# Substitutions in an antibody against a lactoylglutathione lyase relative

A strand tyrosine, touched by both antibody chains, stands out in the binding site on this target, a predicted Pseudomonadota enzyme related to lactoylglutathione lyase.

Target: MSQHEKLNYVEFGSTDLSATKAFFKAVFGWTFTDYGDQYTAFENQGLDGGFYQSDKVNTVENGGALLVLYSDSLAMTYDKVVNNGGTIVQDTFEFPGGYRFHFTEPSGNEFAVWSKTNS

Starting Fv: VH: QVQLVQSGAEVKKPGASVKVSCKASGYSTLIFLYNWMRQAPGQGLEWMGWINDDDGSTTYADKFQGRVTFTLDTSISTAYMELSRLRSDDTAVYYCARSLAQSFVLPGIFFIWGQGTLVTVSS VL: DVVMTQSPLSLPVTLGQPASISCRSSQSLLDSGGFTRLHWYLQKPGQSPQLLIYLASARFSGVPDRFSGSGSGTDFTLKISRVEAEDVGVYYCMQSLQEPPTFGQGTKLEIK

Computed backbone of the complex, before any changes:
């Protein structure tokens, strides 16, 4: 159920939808519903959302929003990101609430992962 | 794959009402518009309106305003179209079709259609 | 309402030959986000419509690559590079830029 004036949906461009889907499936266990070869939707990952075929992607350097995933094991998620075609763009750093790193998925969209510990 | 399954054919007399159901298979947290179209024998397609499966809000095409009502039963994933004060020229195949409501990219595109429901209005 | 005009309304084609269907809108179908809100459906004999092409040129899942859509603004074309027997039916263009969404009159493709 939608909640009044709350975040409800998120959309990203992707230069390679197949690579993007494969990455999020392998690293985070996401599943997708395809709408032809130009759009794919994901559900229940904190928000519903989609990726559409585009030459533009979302990065912090370009003023885009940073979406941050949580992990119980930052090190394990870090390894999955690297081993599945992700690129680390800010290596793990400490902040007052825990630890975080930033990565780009194979199409170039930037995300972060945080955890309470660096283990 | 999601399917839309509609209720069976109906024969009605002028002045009666008909209620057609459209049941979706599977579960999704995505928000859909259930669109209704009709096609008179040998004719093209005519849009009748939609119902939003999140909040039950509706839009009716002007031609049908005051005669058509869309409803939902979300517990069984079923949309309904009721057309009242039937006339012989309401004889048509009635289709439901689903579109994704939230996307900026996909709105208004009918990706999946029901099999159609023939409504025959005759005296 | 946006008027959609198709031509031809009847299209007899020899198997294996190309086919082309035109669709013209009474106004531009380009939206503010750069998407062209023109879609093509095929209704095979005795069946409900099925999506072929969306956003002017994107093929839907399972649609063979012999189908292609093109055009912009007000003029659009659906092409079939080599017609097969399974392509028989009525082809509709539809705009989704403005409510009500509106369909062309349909083009009946037949094998001669």
């Amino acid at each position: 159920m939608s909640q009044h004036e709350k975040l409800n949906y998120v959309e990203f461009g992707s230069t390679d939808l197949s690579a993007t889907k494969a990455f999020f499936k392998a690293v985070f266990g996401w599943t997708f519903t395809d709408y032809g070869d130009q759009y794919t939707a994901f559900e229940n990952q904190g928000l519903d959302g989609g990726f559409y075929q585009s030459d533009k992607v979302n990065t912090v350097e370009n003023g885009g929003a940073l979406l941050v995933l949580y992990s119980d094991s930052l090190a394990m998620t870090y390894d999955k990101v690297v081993n599945n075609g992700g690129t680390i763009v800010q290596d793990t750093f400490e902040f007052p609430g825990g630890y975080r790193f930033h990565f780009t998925e194979p199409s170039g969209n930037e995300f972060a992962v945080w955890s309470k510990t660096n283990s | 794959q999601v399917q839309l399954v509609q209720s069976g054919a109906e024969v009605k007399k002028p002045g009666a009402s008909v209620k057609v159901s459209c049941k979706a298979s599977g579960y999704s947290t995505l928000i859909f518009l259930y669109n209704w179209m009709r096609q008179a024998p040998g004719q093209g397609l005519e849009w009748m309106g939609w119902i939003n499966d999140d909040d039950g809000s509706t839009t009716y095409a002007d031609k049908f305003q005051g005669r058509v009502t869309f409803t939902l039963d979300t517990s069984i994933s079923t949309a309904y179209m009721e057309l009242s004060r039937l006339r012989s020229d309401d004889t048509a195949v009635y289709y439901c079709a689903r579109s994704l409501a939230q996307s900026f990219v996909l709105p208004g595109i009918f990706f999946i259609w029901g099999q159609g429901t023939l409504v025959t209005v005759s005296s | 309402d946006v008027v959609m005009t198709q031509s031809p309304l009847s299209l007899p084609v020899t198997l294996g030959q190309p086919a082309s269907i035109s669709c013209r809108s009474s106004q531009s179908l380009l939206d503010s986000g750069g998407f062209t809100r023109l879609h093509w459906y095929l209704q095979k004999p005795g069946q409900s419509p099925q999506l072929l092409i969306y956003l002017a040129s994107a093929r839907f899942s399972g649609v063979p690559d012999r189908f292609s859509g093109s055009g912009s603004g007000t003029d659009f074309t659906l092409k079939i590079s080599r017609v097969e027997a399974e392509d028989v039916g009525v082809y509709y263009c539809m705009q989704s830029l403005q409510e009500p969404p509106t369909f062309g009159q349909g083009t009946k493709l037949e094998i001669k």

All structures and binding changes here are computed, not measured. Antibody residues are marked VH or VL and numbered sequentially along each chain; unmarked residues belong to the target. Each candidate is compared with the parent sequence, the best design so far.

## VH L30Y

Q: VH Leu30, in CDR-H1, rests against Ala41, Glu43 and Asp48. Is L30Y a gain, a loss or neutral for binding?

A: A predicted loss. Tyrosine keeps that packing and adds hydrogen bonds to the Ala41 and Phe42 backbone, so the contacts do not explain the result.

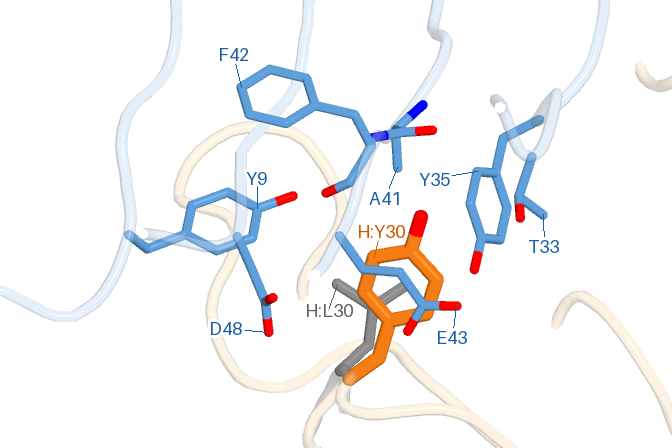
VH L30Y, with the old side chain gray, the new one orange, and target residues including Ala41, Phe42 and Glu43 blue. Here and below, any dashes link polar atoms that lie close in one sampled model; some don't hold up in repeat predictions, and the text doesn't count them.

## VH F104D and F111W

Q: In CDR-H3, the VH Phe104 backbone hydrogen-bonds to Glu11, and VH Phe111 lies against Tyr35. Does F104D with F111W bind worse than the parent sequence?

A: Yes, far worse in the prediction, with no reliable bound structure. Aspartate may repel Glu11, or tryptophan may crowd Tyr35, but neither substitution is tested alone.

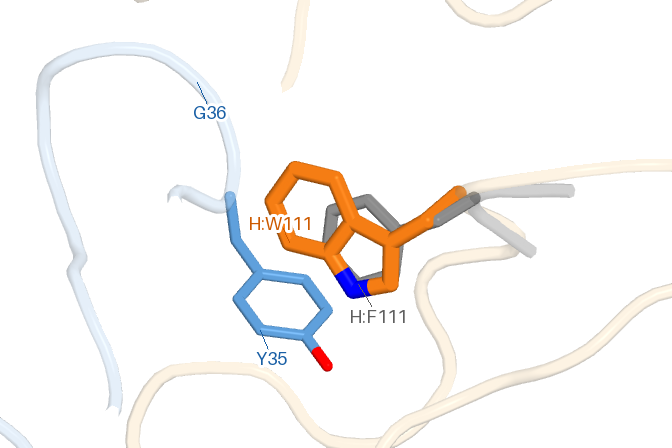
VH F111W with target Tyr35 and Gly36.

## VH D54L

Q: VH Asp54, in CDR-H2, hydrogen-bonds to the backbone and side chain of Ser2. Is there any binding benefit from D54L?

A: None; it is a predicted liability. Leucine touches Ser2, but its side chain cannot hydrogen-bond, which probably accounts for the cost.

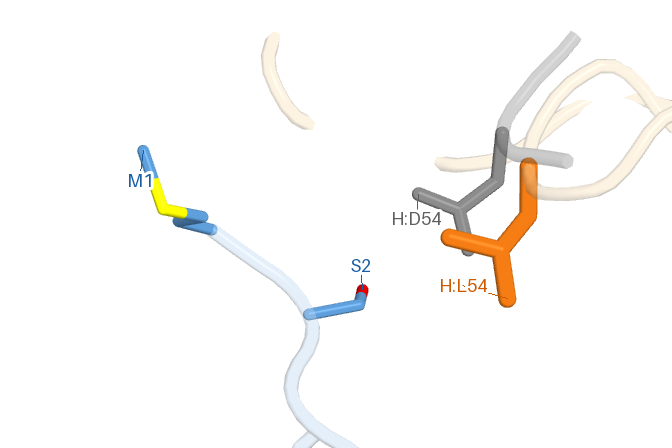
VH D54L with target Met1 and Ser2.

## VH F111L

Q: VH Phe111 contacts Tyr35. Following F111L, how does the candidate compare with the parent sequence?

A: It is predicted to bind comparably, and phenylalanine stays. Leucine also meets Tyr35, suggesting that this contact does not require an aromatic ring.

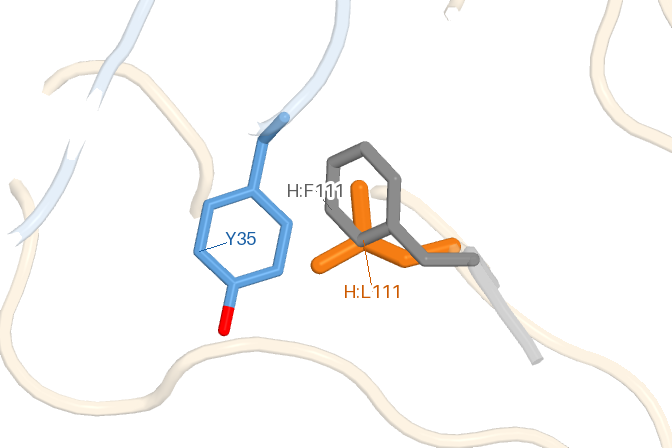
VH F111L with target Tyr35.

## VL R59F

Q: VL Arg59, in CDR-L2, only grazes Gly36 and Asp37. Is R59F worth synthesizing for tighter binding?

A: Probably not; computed binding looks unchanged. A backbone-to-backbone hydrogen bond forms with Asp37, but the ring itself seems to contribute little.

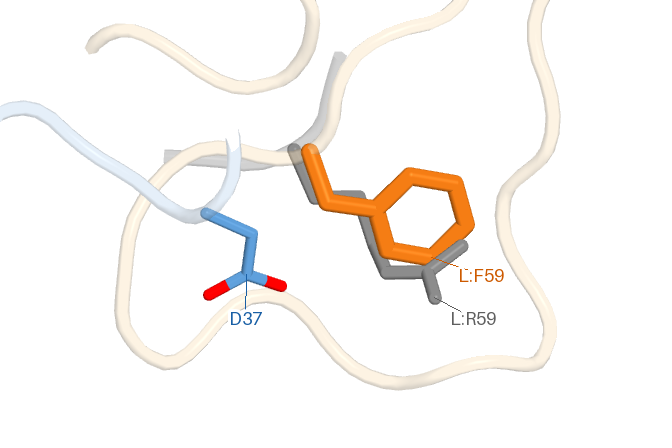
VL R59F with target Asp37.

## VH D54F

Q: D54F replaces the VH aspartate that hydrogen-bonds to Ser2. Is this a gain, a loss or neutral?

A: A modelled loss. Like leucine, phenylalanine merely leans on Ser2, so hydrophobic contact appears a poor replacement for the polar bonds.

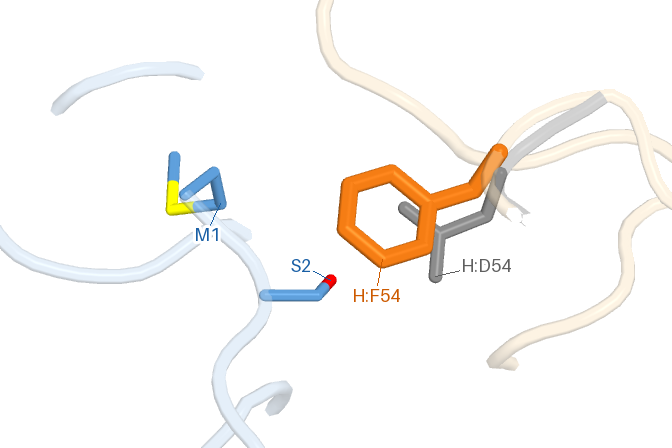
VH D54F with target Met1 and Ser2.

## VL A58H

Q: VL Ala58, in CDR-L2, sits against Gln38. Is A58H worse at binding than the parent sequence?

A: No, it is predicted to be better and is carried forward. Histidine keeps the packing and hydrogen-bonds to Gln38, while framework residue VL Tyr54 gains a bond to the Asp37 backbone. Together these probably secure this edge of the site.

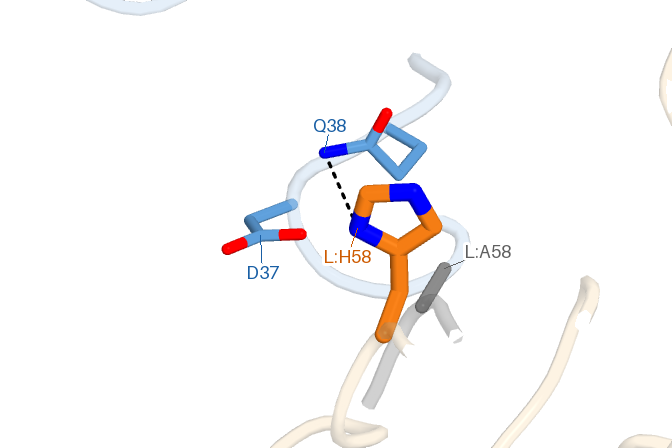
VL A58H with target Asp37 and Gln38.

## VH F104H

Q: In the new parent sequence, VH Phe104 touches Glu11 and Tyr52, and its backbone bonds to Glu11. Does F104H bring any benefit?

A: Yes, a predicted benefit, and it joins the parent sequence. Histidine retains the backbone bond and Tyr52 contact while adding a side-chain hydrogen bond to Glu11. A polar ring plausibly suits a position bordered by a carboxylate and an aromatic residue.

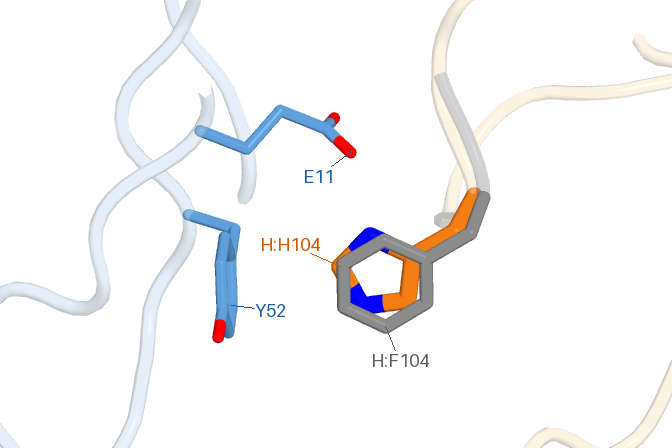
VH F104H with target Glu11 and Tyr52.

## VH S28D and T29Q

Q: In CDR-H1, VH Ser28 hydrogen-bonds to Glu43, and VH Thr29 to Glu43 and Asp48. How does binding compare after S28D with T29Q?

A: It is expected to be worse. Aspartate scarcely reaches Glu43. Glutamine keeps the backbone bond to Glu43 and touches Asn44, but the side-chain hydrogen bonds disappear, and VH Leu30 loses Ala41. Charge repulsion may contribute, though this pair alone cannot show it.

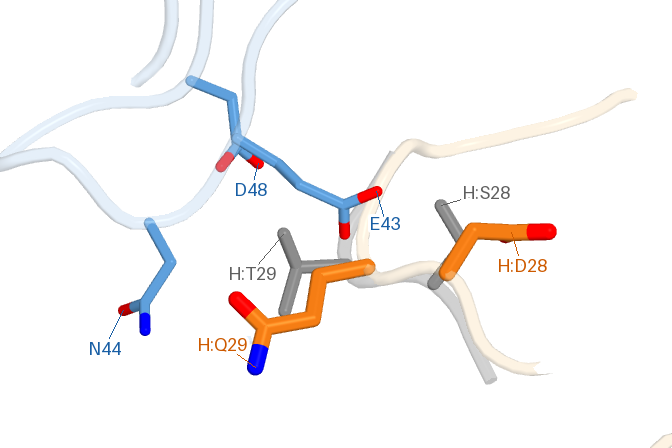
VH S28D and T29Q with target Glu43, Asn44 and Asp48.

## VL H58T

Q: VL His58 rests on Gln38 and hydrogen-bonds to it. Is H58T worth making for tighter binding?

A: No, predicted binding is far worse. Threonine touches Gln38 without the hydrogen bond, and VL Tyr54 loses its Gln38 packing and its bonds to the Asp37 and Gln38 backbone. Contacts gained by VH Asp54 and VH Ser103 do not compensate. The short, branched side chain probably cannot support the arrangement that histidine does.

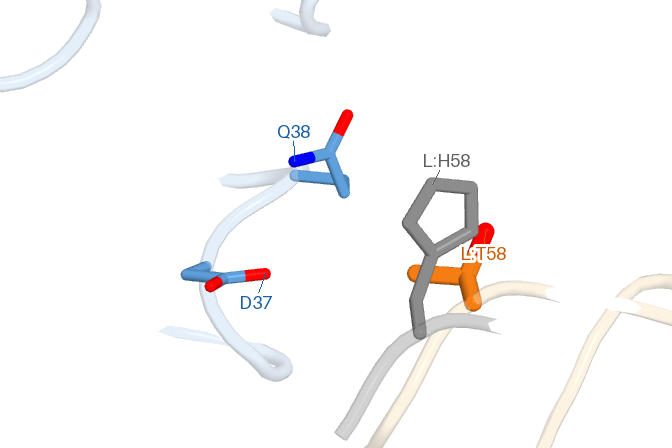
VL H58T with target Asp37 and Gln38.

## VH T29Q

Q: VH Thr29 bonds to Glu43 and Asp48. Is T29Q alone a gain, a loss or neutral?

A: Neutral, by prediction, and it is not kept. Glutamine preserves the backbone bond to Glu43, bonds to Asp48 and touches Asn44, although VH Leu30 again loses Ala41. This implicates VH S28D in the earlier pair's loss, plausibly because it puts an acid beside Glu43.

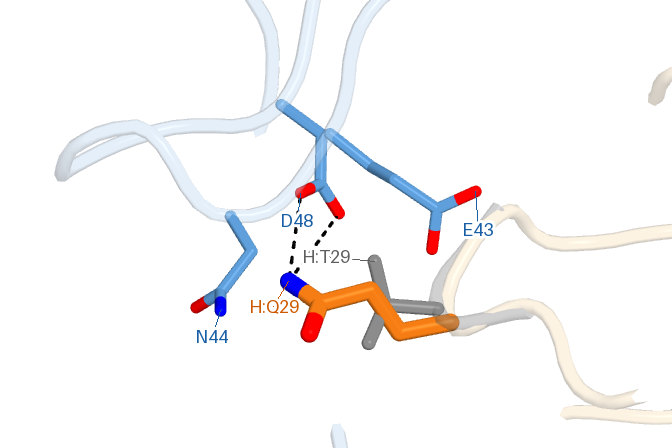
VH T29Q with target Glu43, Asn44 and Asp48.

## VH L100F

Q: VH Leu100, in CDR-H3, lies against Tyr35. Does L100F bind worse than the parent sequence?

A: No, their modelled binding is comparable, and leucine stays. Phenylalanine reaches Tyr9 and Ala41 as well as Tyr35, but extra nonpolar contact here apparently adds little.

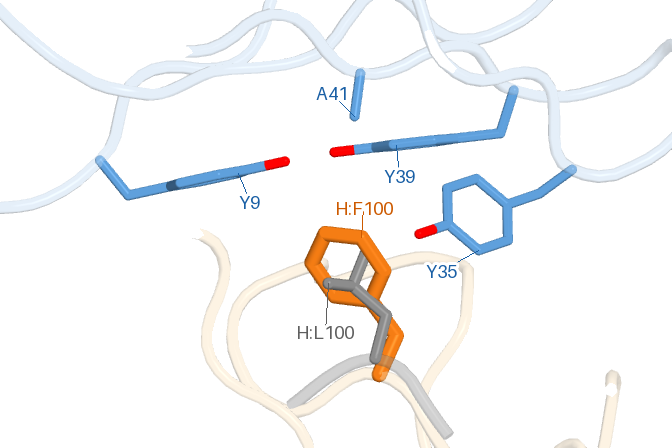
VH L100F with target Tyr9, Tyr35, Tyr39 and Ala41.

## VH Q102F

Q: VH Gln102, in CDR-H3, hydrogen-bonds to Asn8 and touches Tyr9. Is there any benefit from Q102F?

A: None; computed binding is worse. Phenylalanine gives up both contacts and only brushes Glu11, suggesting that the flexible amide fits this spot better.

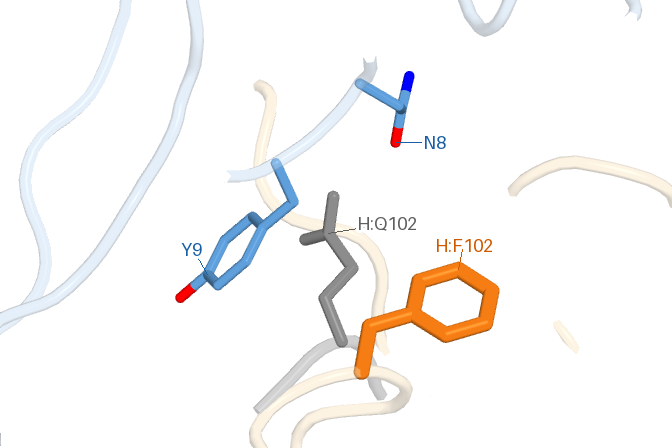
VH Q102F with target Asn8 and Tyr9.

## VH S103Y

Q: VH Ser103, in CDR-H3, hydrogen-bonds to Glu11 and nestles against Tyr39. Following S103Y, how does the candidate compare?

A: It is predicted to bind far worse. Tyrosine contacts Tyr9 and Tyr39 but loses the Glu11 bond, probably because the bulky ring carries its hydroxyl out of position.

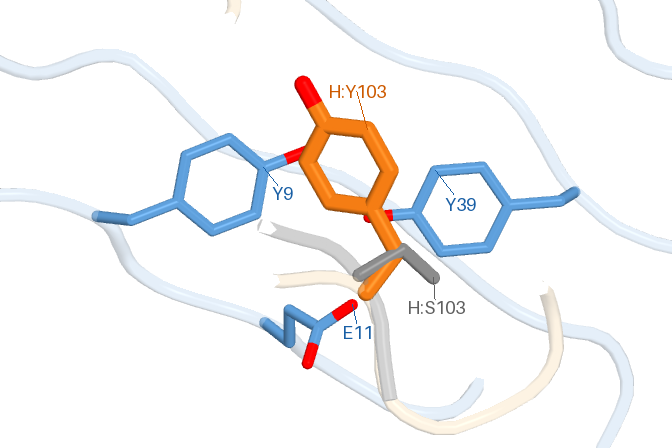
VH S103Y with target Tyr9, Glu11 and Tyr39.

## VH T29S

Q: The VH Thr29 hydroxyl bonds to Glu43 and Asp48. Is T29S worth synthesizing for higher affinity?

A: Probably not; predicted binding is about the same. Serine keeps those bonds and adds another to Asn44, so threonine's methyl group seems dispensable.

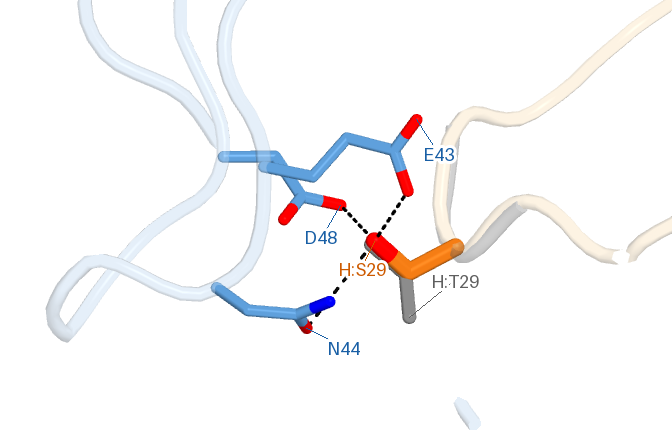
VH T29S with target Glu43, Asn44 and Asp48.

## VH H104L and VL R59L

Q: VH His104 bonds to Glu11 and meets Tyr52, while VL Arg59 skims Asp37. Is H104L with R59L a gain, a loss or neutral?

A: A predicted loss. VH Leu104 retains only the backbone bond to Glu11, and VL Leu59 remains marginal. Contacts gained by VH Asp54 and VH Ser103 do not make up the difference. Losing histidine is the likelier cause, though neither substitution is isolated.

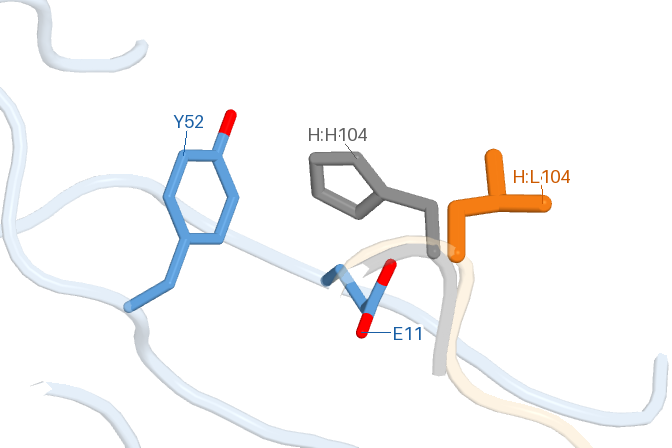
VH H104L with target Glu11 and Tyr52.

## VH L100R and VL L97V

Q: VH Leu100 touches Tyr35, while VL Leu97, in CDR-L3, has no consistent target contact. Is L100R with L97V worse than the parent sequence?

A: No, predicted binding is better, and both are kept. Arginine stays against Tyr35 and hydrogen-bonds to Tyr9, while valine makes no lasting contact. The new bond is a plausible cause, but an indirect effect of L97V cannot be excluded.

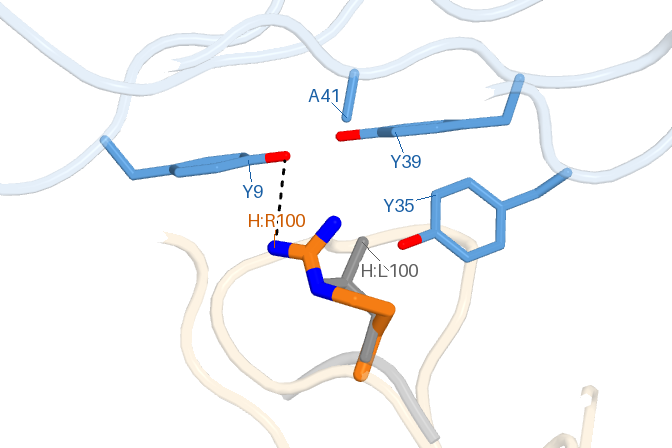
VH L100R with target Tyr9, Tyr35, Tyr39 and Ala41.

## VH L100R and F104H with VL A58H and L97V

The best design carries these four substitutions. Its interface is modelled with confidence, and it is predicted to bind far better than the starting Fv.

Final Fv: VH: QVQLVQSGAEVKKPGASVKVSCKASGYSTLIFLYNWMRQAPGQGLEWMGWINDDDGSTTYADKFQGRVTFTLDTSISTAYMELSRLRSDDTAVYYCARSRAQSHVLPGIFFIWGQGTLVTVSS VL: DVVMTQSPLSLPVTLGQPASISCRSSQSLLDSGGFTRLHWYLQKPGQSPQLLIYLASHRFSGVPDRFSGSGSGTDFTLKISRVEAEDVGVYYCMQSVQEPPTFGQGTKLEIK

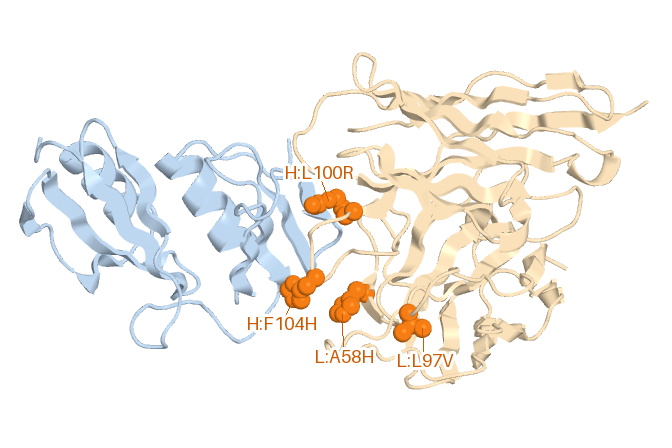
The final complex, with the target pale blue, the antibody pale orange and the substituted side chains as orange spheres.

The predictions favor side chains that add a hydrogen bond while preserving packing: histidine at VL 58 for Gln38, and histidine at VH 104 for Glu11 and Tyr52. Arginine at VH 100, spanning Tyr35 and Tyr9, fits this pattern but is tested only alongside VL L97V.

They also favor keeping the existing polar partners: small VH Ser103 for Glu11, VH Gln102 for Asn8, VH Asp54 for Ser2 and VH Ser28 for Glu43. VH 111 accepts either phenylalanine or leucine against Tyr35, and VH 29 accepts threonine, serine or glutamine.

They disfavor hydrophobic or bulky replacements at VH 54, 102 and 103, tyrosine at VH 30, threonine at VL 58, and probably acids facing Glu43 or Glu11. Added contacts alone do not ensure better predicted binding.